Q: The target is ADP-ribosylation/crystallin J1, and its sequence is: MAGTAFGRLTSPPMTERRTESGTTTLWRPTGPEELALVEASGWTAWPPRLPEQPIFYPVLNEDYAVRIARDWNVPASGSGHVTRFEADTAFLARYPVRRAGGETILELWVPAEELTEFNRHIVGRIEVVREFHAPA
The starting design, an 80-residue minibinder, is: MSQEQMEEAFKEVLEDMVEDLPEEERKKANKILDDKLLSKIAKFLANLFKYLKNKGISGSDAFIITAGVADDIIEAIVNL

Structure prediction before any mutation:
């Protein structure tokens, strides 16, 4: 799968790339506190980062988000959610894709000071696509 | 999670990362990463995760950061 649409996001500036989709799908695993803030935004924006959180990490692979939500957020917080959203592909070109493990686990590194601008390039709404809860 | 559960979870993360390497890199990593070293690295990663959580970083971001460090460690070992 290394030659997929995700692979195209790791390329240098895409001066020759046509805007075939115009948007790129991103995922983010969330705990209940961040999810509540996203809901409060009307499902349009990620909350500002705390001073100790210099980077916002959307991921390019749903399975990675699922593993984090299920295996780490649930034990830590009682629940975990996987969100999905679209962002302008041309805007995302400024952020190189980073490998977080294996060839298929990819993420973007968005500096905290750029998150307000990043939010303005989200297209449509942030959607919950998977939910996991601790047993009673 | 208990400390011991967290250490075991990060040991599994490291093992999965090694297992996903191409065969030549996997063999190299396995020569260096015996069980004792894997356990020491997993303990470090568990402590890093807890440190990040203690600083107020969300569980999702704490894991993502810590997994990135784990990946960097594996990459460094493979390039020895």
Where do they meet?

A: The site combines a helical face of the target, including Tyr64, Arg67, Ile68, Trp72 and Asn73, with strands and loops carrying Arg28, Pro29, Arg49, Tyr57, Arg99 to Gly102, Glu107 and Trp109. The binder lays its helix 4 across this surface, while side chains from helices 1 and 3 gather around the target's Trp72. Every structure and effect here is computed, and none comes from a binding measurement.

Q: Each trial edits the best design so far and is compared with it. What happens when the binder's Phe63, in helix 4, changes to Ile?

A: Predicted affinity falls. Phe63 lies against the target's Tyr64, Ile68 and Trp72. Ile keeps the latter two but loses Tyr64, and the binder shifts. The shorter, branched side chain probably cannot span this hydrophobic patch.

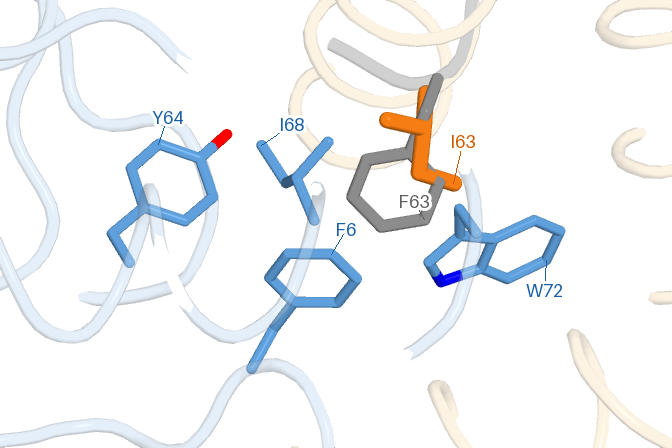
Phe63 to Ile beside target Tyr64, Ile68 and Trp72, with the old side chain gray, the new one orange and target residues blue. The close-ups each come from a single predicted structure, whose polar contacts are dashed; only those that persist from model to model count as bonds in the text.

Q: What about Gly59 to Gln, Ser60 to Trp and Asp61 to Tyr, all in helix 4?

A: That design underperforms badly in silico, with no reliable binding arrangement. Gly59 grazes the target's Asn73, Ser60 hydrogen-bonds to Asn73 and the Pro29 backbone, and Asp61 forms salt bridges with Arg28 and Arg49. Crowding and lost polar bonds are plausible causes, though the edits cannot be separated.

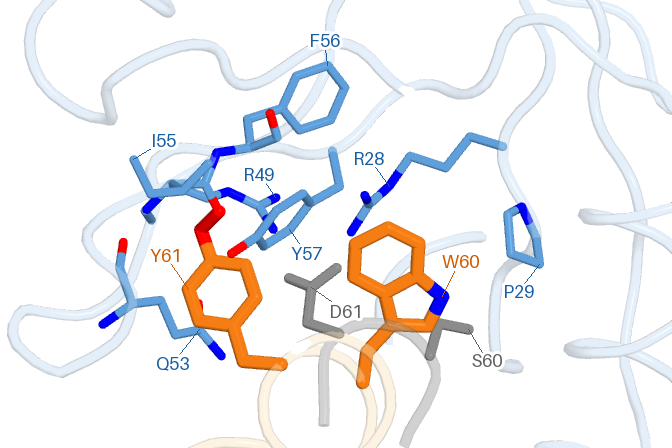
Ser60 to Trp and Asp61 to Tyr near target Arg28, Pro29 and Arg49.

Q: And Phe63 to Trp?

A: It is predicted to bind much more weakly. Trp touches the target's Tyr64, Ile68 and Trp72 just as Phe does, so the contacts do not explain the drop. Taken with Ile, it suggests a pocket particular about size and shape.

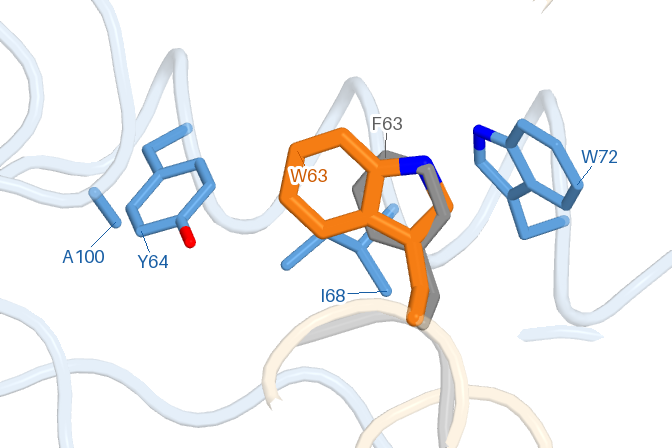
Phe63 to Trp among target Tyr64, Ile68 and Trp72.

Q: How do Asp61 to Trp, Phe63 to Asp and Asp71 to Phe fare, along helix 4?

A: Predicted affinity falls sharply, and the binder's placement becomes uncertain. The edits remove the acids that pair with the target's Arg28, Arg49 and Arg99, and put a charge where Phe63 meets hydrophobic side chains. Any of these could hurt.

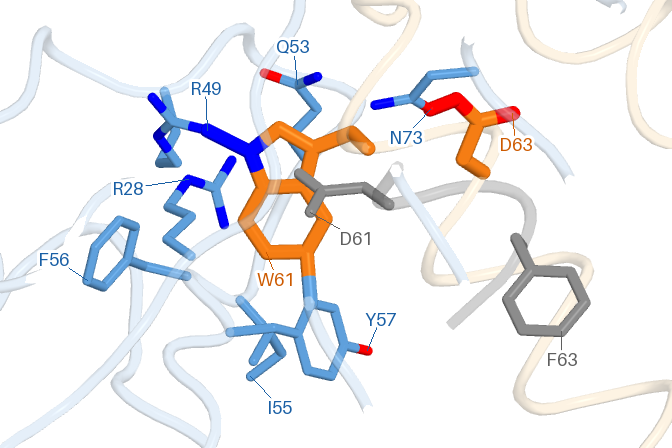
Asp61 to Trp and Phe63 to Asp near target Arg28, Arg49 and Tyr57.

Q: Suppose the same helix takes Gly59 to Arg, Ser60 to Lys and Ala67 to Met?

A: The design underperforms heavily in silico and has no dependable docking. Gly59 and Ser60 sit by the target's Asn73, and Ala67 just brushes Tyr64 and Ala100. Long side chains may not fit there, and added positive charge near Arg28 may be repelled.

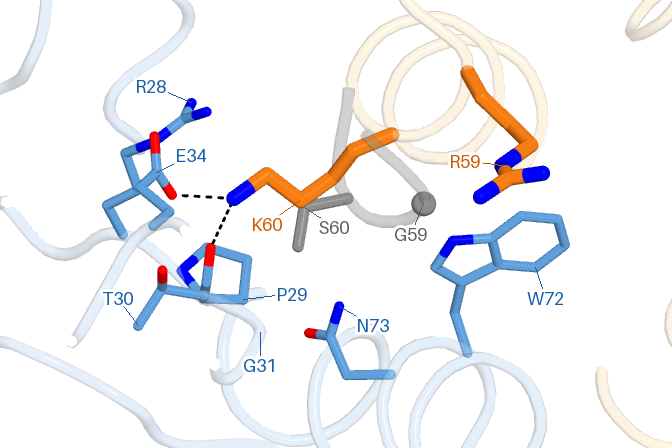
Gly59 to Arg and Ser60 to Lys near target Arg28, Pro29 and Asn73.

Q: What comes of Ile64 to Val with Asp71 to Gly?

A: The pair is predicted to bind far more weakly, with no trustworthy complex. Ile64 rests on the target's Tyr57 and Ile68, and Val offers less surface. Gly gives up Asp71's salt bridge to Arg99 and may loosen helix 4. Neither edit can be singled out.

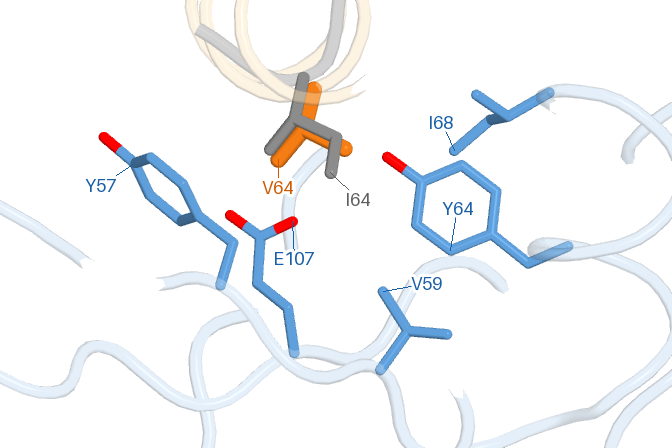
Ile64 to Val near target Tyr57 and Ile68.

Q: Over in helix 1, what does Ala9 to Val do?

A: Predicted affinity falls steeply, and no convincing arrangement remains. Ala9 sits directly against the target's Trp72. There may be room for only a methyl group, and Val also suits a helix less well.

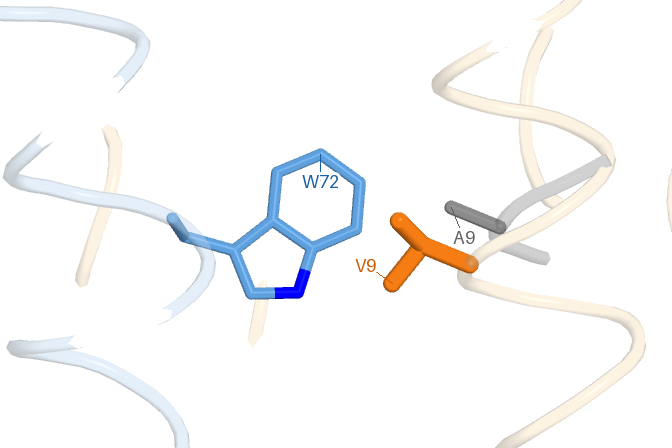
Ala9 to Val beside target Trp72.

Q: And Phe10 to Glu in helix 1, with Asp61 to Val and Ala67 to Met?

A: Together they underperform by a wide margin in silico, leaving the binding mode unresolved. Glu replaces a ring touching the target's Trp72 with a charge, Val cannot pair with Arg28 or Arg49, and Met adds bulk near Tyr64. The share of each is unknown.

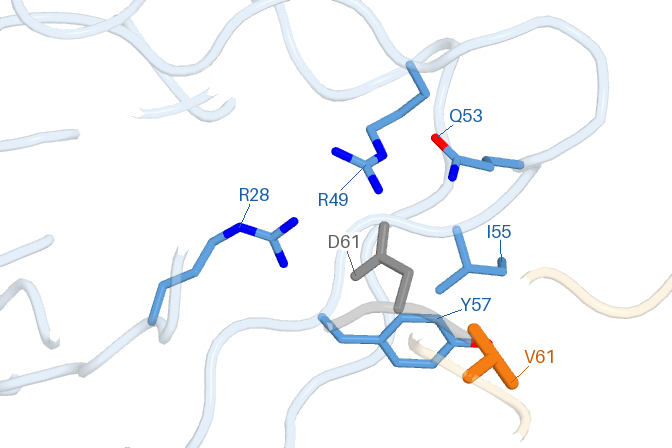
Asp61 to Val near target Arg28 and Arg49.

Q: What about Gly68 to Gln, in helix 4?

A: Predicted affinity rises, and this becomes the best design so far. Gly68 has no lasting contact with the target, whereas Gln lies against Tyr57 and Trp109 and hydrogen-bonds to Glu107. It appears to fill a vacant space, its amide suiting the acid there, and it may also steady the helix.

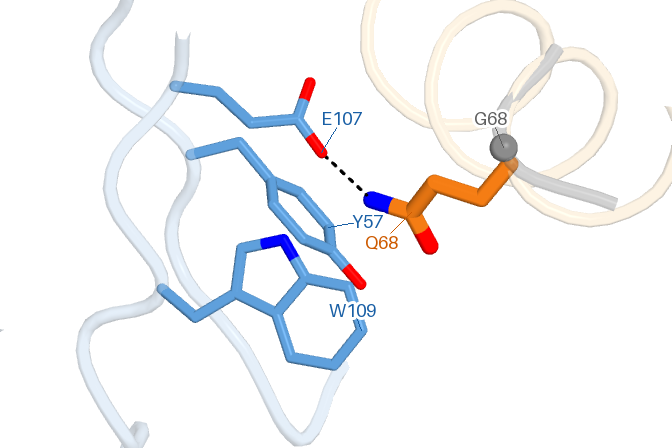
Gly68 to Gln with target Tyr57, Glu107 and Trp109.

Q: With Gln68 in place, how do Ser60 to Phe and Asp71 to Leu fare?

A: They are predicted to bind much more weakly, and the docking turns unreliable. Phe lacks the hydroxyl that Ser60 offers the target's Pro29 and Asn73. Asp71 now touches Ala100 and hydrogen-bonds to the Gly101 backbone, a bond Leu's side chain cannot make. Either loss could matter.

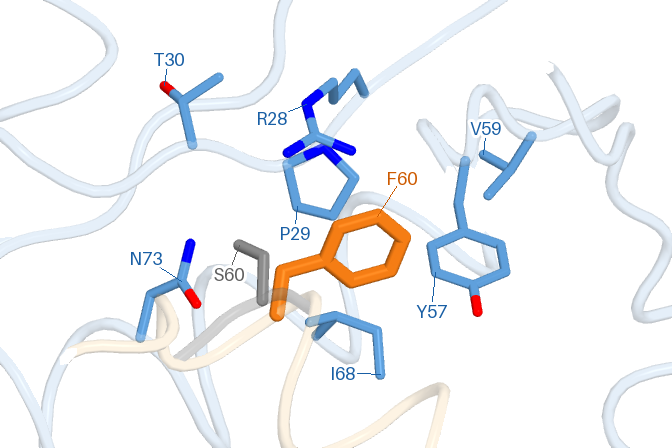
Ser60 to Phe near target Pro29 and Asn73.

Q: And Ser2 to Thr, in the loop at the binder's start?

A: Predicted affinity is essentially unchanged, and Ser2 stays. Neither residue holds a contact with the target. Elsewhere, the binder's loop residue Ile57 loses touch with the target's Glu52 and Gln53, apparently at little cost.

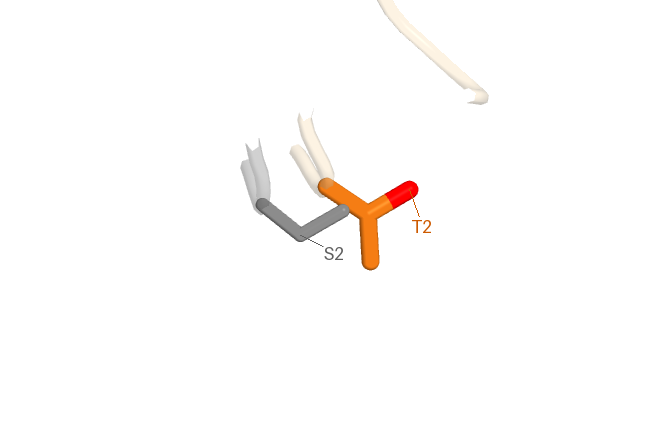
Ser2 to Thr, with no target residue close enough to be drawn.

Q: What follows from Met17 to Tyr in helix 1, plus Asp61 to Arg and Gln68 to His?

A: The design underperforms severely in silico, with no credible placement. Met17 leans on the target's Gly101 and Gln68 bonds to Glu107, and rigid rings may suit neither spot. Arg61 would bring positive charge to Arg28 and Arg49, a likely but unisolated problem.

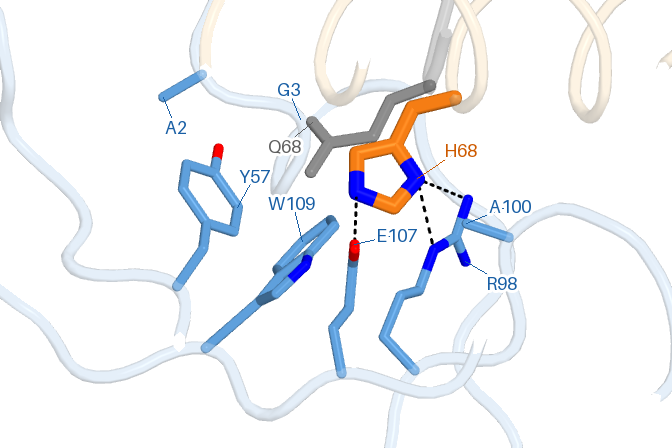
Gln68 to His near target Tyr57, Glu107 and Trp109.

Q: How about Asp61 to Tyr, Ile64 to Val and Asp71 to Leu?

A: Predicted affinity falls a long way, and the complex is again uncertain. Helix 4 gives up its charge pairing with the target's Arg28 and Arg49, some bulk against Tyr57 and Ile68, and a polar group by Gly101. These losses may compound.

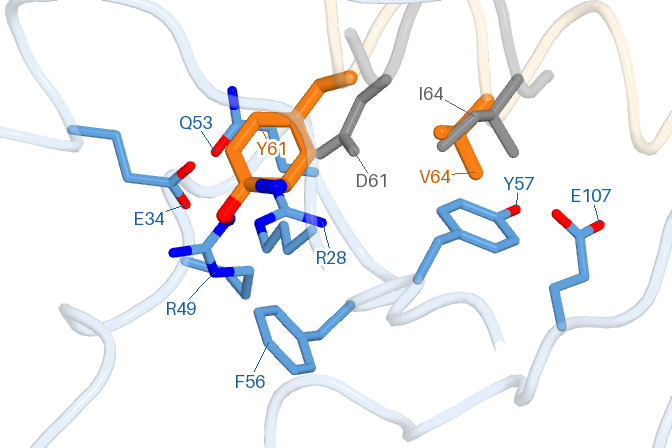
Asp61 to Tyr and Ile64 to Val near target Arg28, Arg49 and Tyr57.

Q: And Ser60 to Val, Asp61 to Tyr and Gln68 to Tyr?

A: This combination is predicted to bind far more weakly and finds no secure position. It replaces the hydroxyl by the target's Asn73, the acid by Arg28 and Arg49, and the amide by Glu107. Extra hydrophobic surface seems a poor substitute for these matched polar groups.

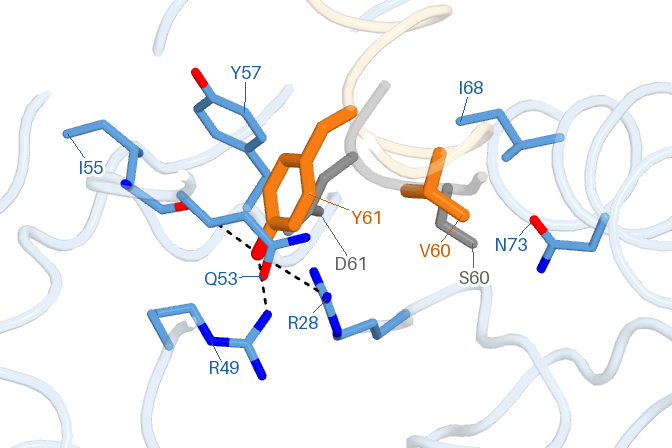
Ser60 to Val and Asp61 to Tyr near target Arg28, Arg49 and Asn73.

Q: What happens with Val13 to Ile and Asp16 to Glu in helix 1, plus Asp71 to Asn?

A: The design outperforms in silico, and all three edits carry forward. Ile13 lightly touches the target's Arg67 and Trp72, where Val makes no steady contact. Glu16 keeps the salt bridge to Arg67. Asn71 retains the Ala100 contact and Gly101 backbone bond and also nestles against Gly101, while the binder's Ile57 loses Gln53. A snugger fit may explain the gain, but no single edit can claim it.

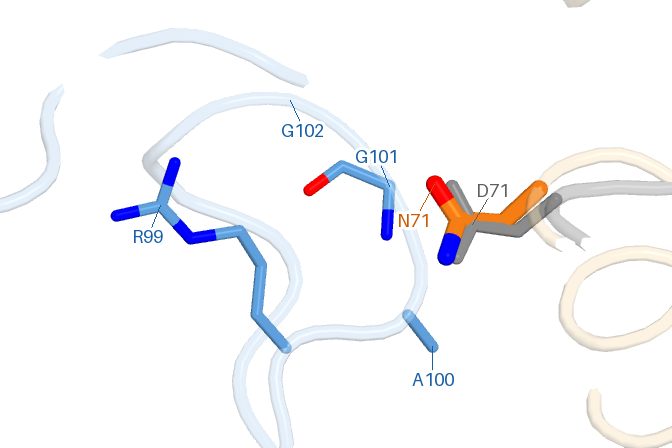
Asp71 to Asn beside target Arg99, Ala100, Gly101 and Gly102.

Q: What about Gly59 to Ala and Ala62 to Ser, in helix 4?

A: The pair is predicted to bind more tightly, giving a new best design so far. Gly59 only skims the target's Asn73, while Ala also brushes Trp72 and Ala76. Position 62 stays clear of the target either way. Ala59 may fill a small gap or stabilize the helix, though its effect is not isolated.

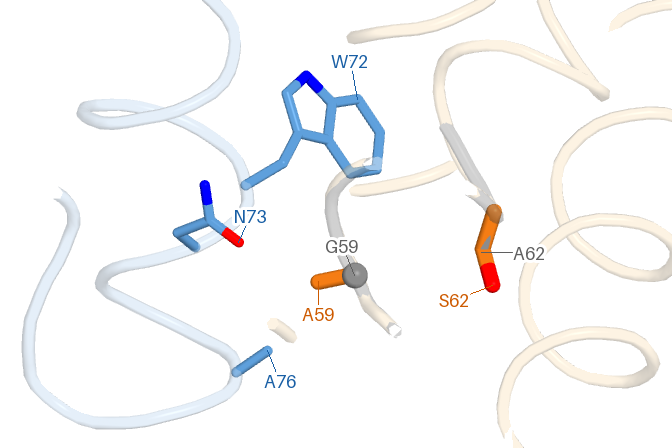
Gly59 to Ala and Ala62 to Ser near target Trp72, Asn73 and Ala76.

Q: And Glu16 to Phe with Asn71 to Gln?

A: Predicted affinity falls. Phe16 trades the salt bridge with the target's Arg67 for contact with its Phe6. Asn71 fits against Ala100 and Gly101, whereas the longer Gln merely grazes Arg99, Gly101 and Gly102. The lost charge pair, the looser fit or both could be responsible.

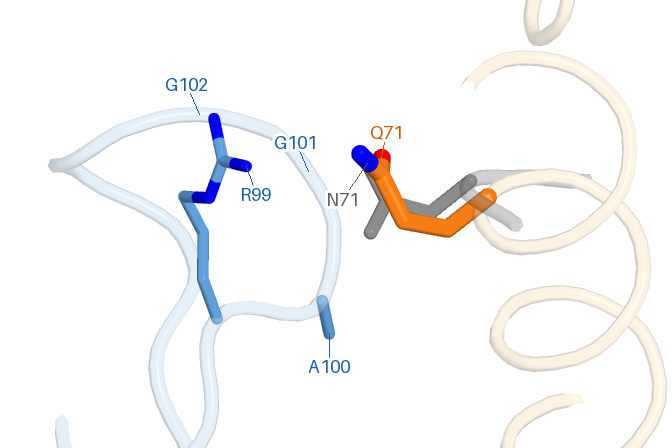
Asn71 to Gln beside target Arg99, Ala100, Gly101 and Gly102.

Q: What does Ile65 to Val do, in helix 4?

A: It performs about the same in silico, so Ile65 stays. Both side chains lie against the target's Tyr57, suggesting that Ile's extra carbon adds little.

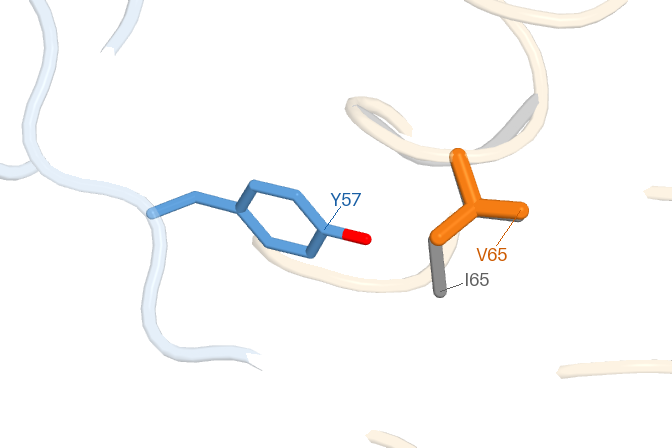
Ile65 to Val beside target Tyr57.

Q: Which design is best overall?

A: The one carrying Val13 to Ile, Asp16 to Glu, Gly59 to Ala, Ala62 to Ser, Gly68 to Gln and Asp71 to Asn. It is predicted to bind much more tightly than the start, with a confidently modelled interface. Its sequence is: MSQEQMEEAFKEILEEMVEDLPEEERKKANKILDDKLLSKIAKFLANLFKYLKNKGISASDSFIITAQVANDIIEAIVNL

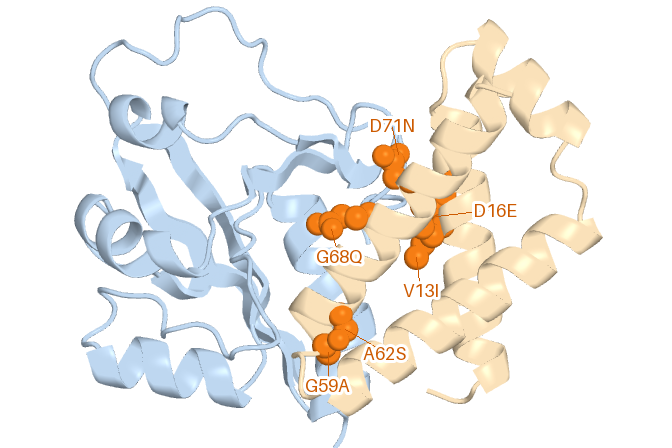
The final complex, with the target pale blue, the binder pale orange and side chains that differ from the start as orange spheres.

Q: What does this target want from a binder?

A: The predictions favor a closely fitted hydrophobic cluster around the target's Trp72, built from the binder's Ala9, Phe10, Phe49 and Phe63. Single edits support Ala over Val at 9, and Phe over Ile or Trp at 63. The binder's Ile64 and either Ile or Val at 65 cover the target's Tyr57.

Around that core, they favor matched polar groups, most clearly Gln68 reaching the target's Glu107, Tyr57 and Trp109. Combined edits give less direct support for the binder's Ser60 by Pro29 and Asn73, Asp61 facing Arg28 and Arg49, an acid at 16 for Arg67, and a short polar residue such as Asn71 against Ala100 and Gly101. They argue against large side chains at binder positions 59, 60 and 67, positive charge near the target's arginines, and trading hydrogen bonds or salt bridges for hydrophobic bulk.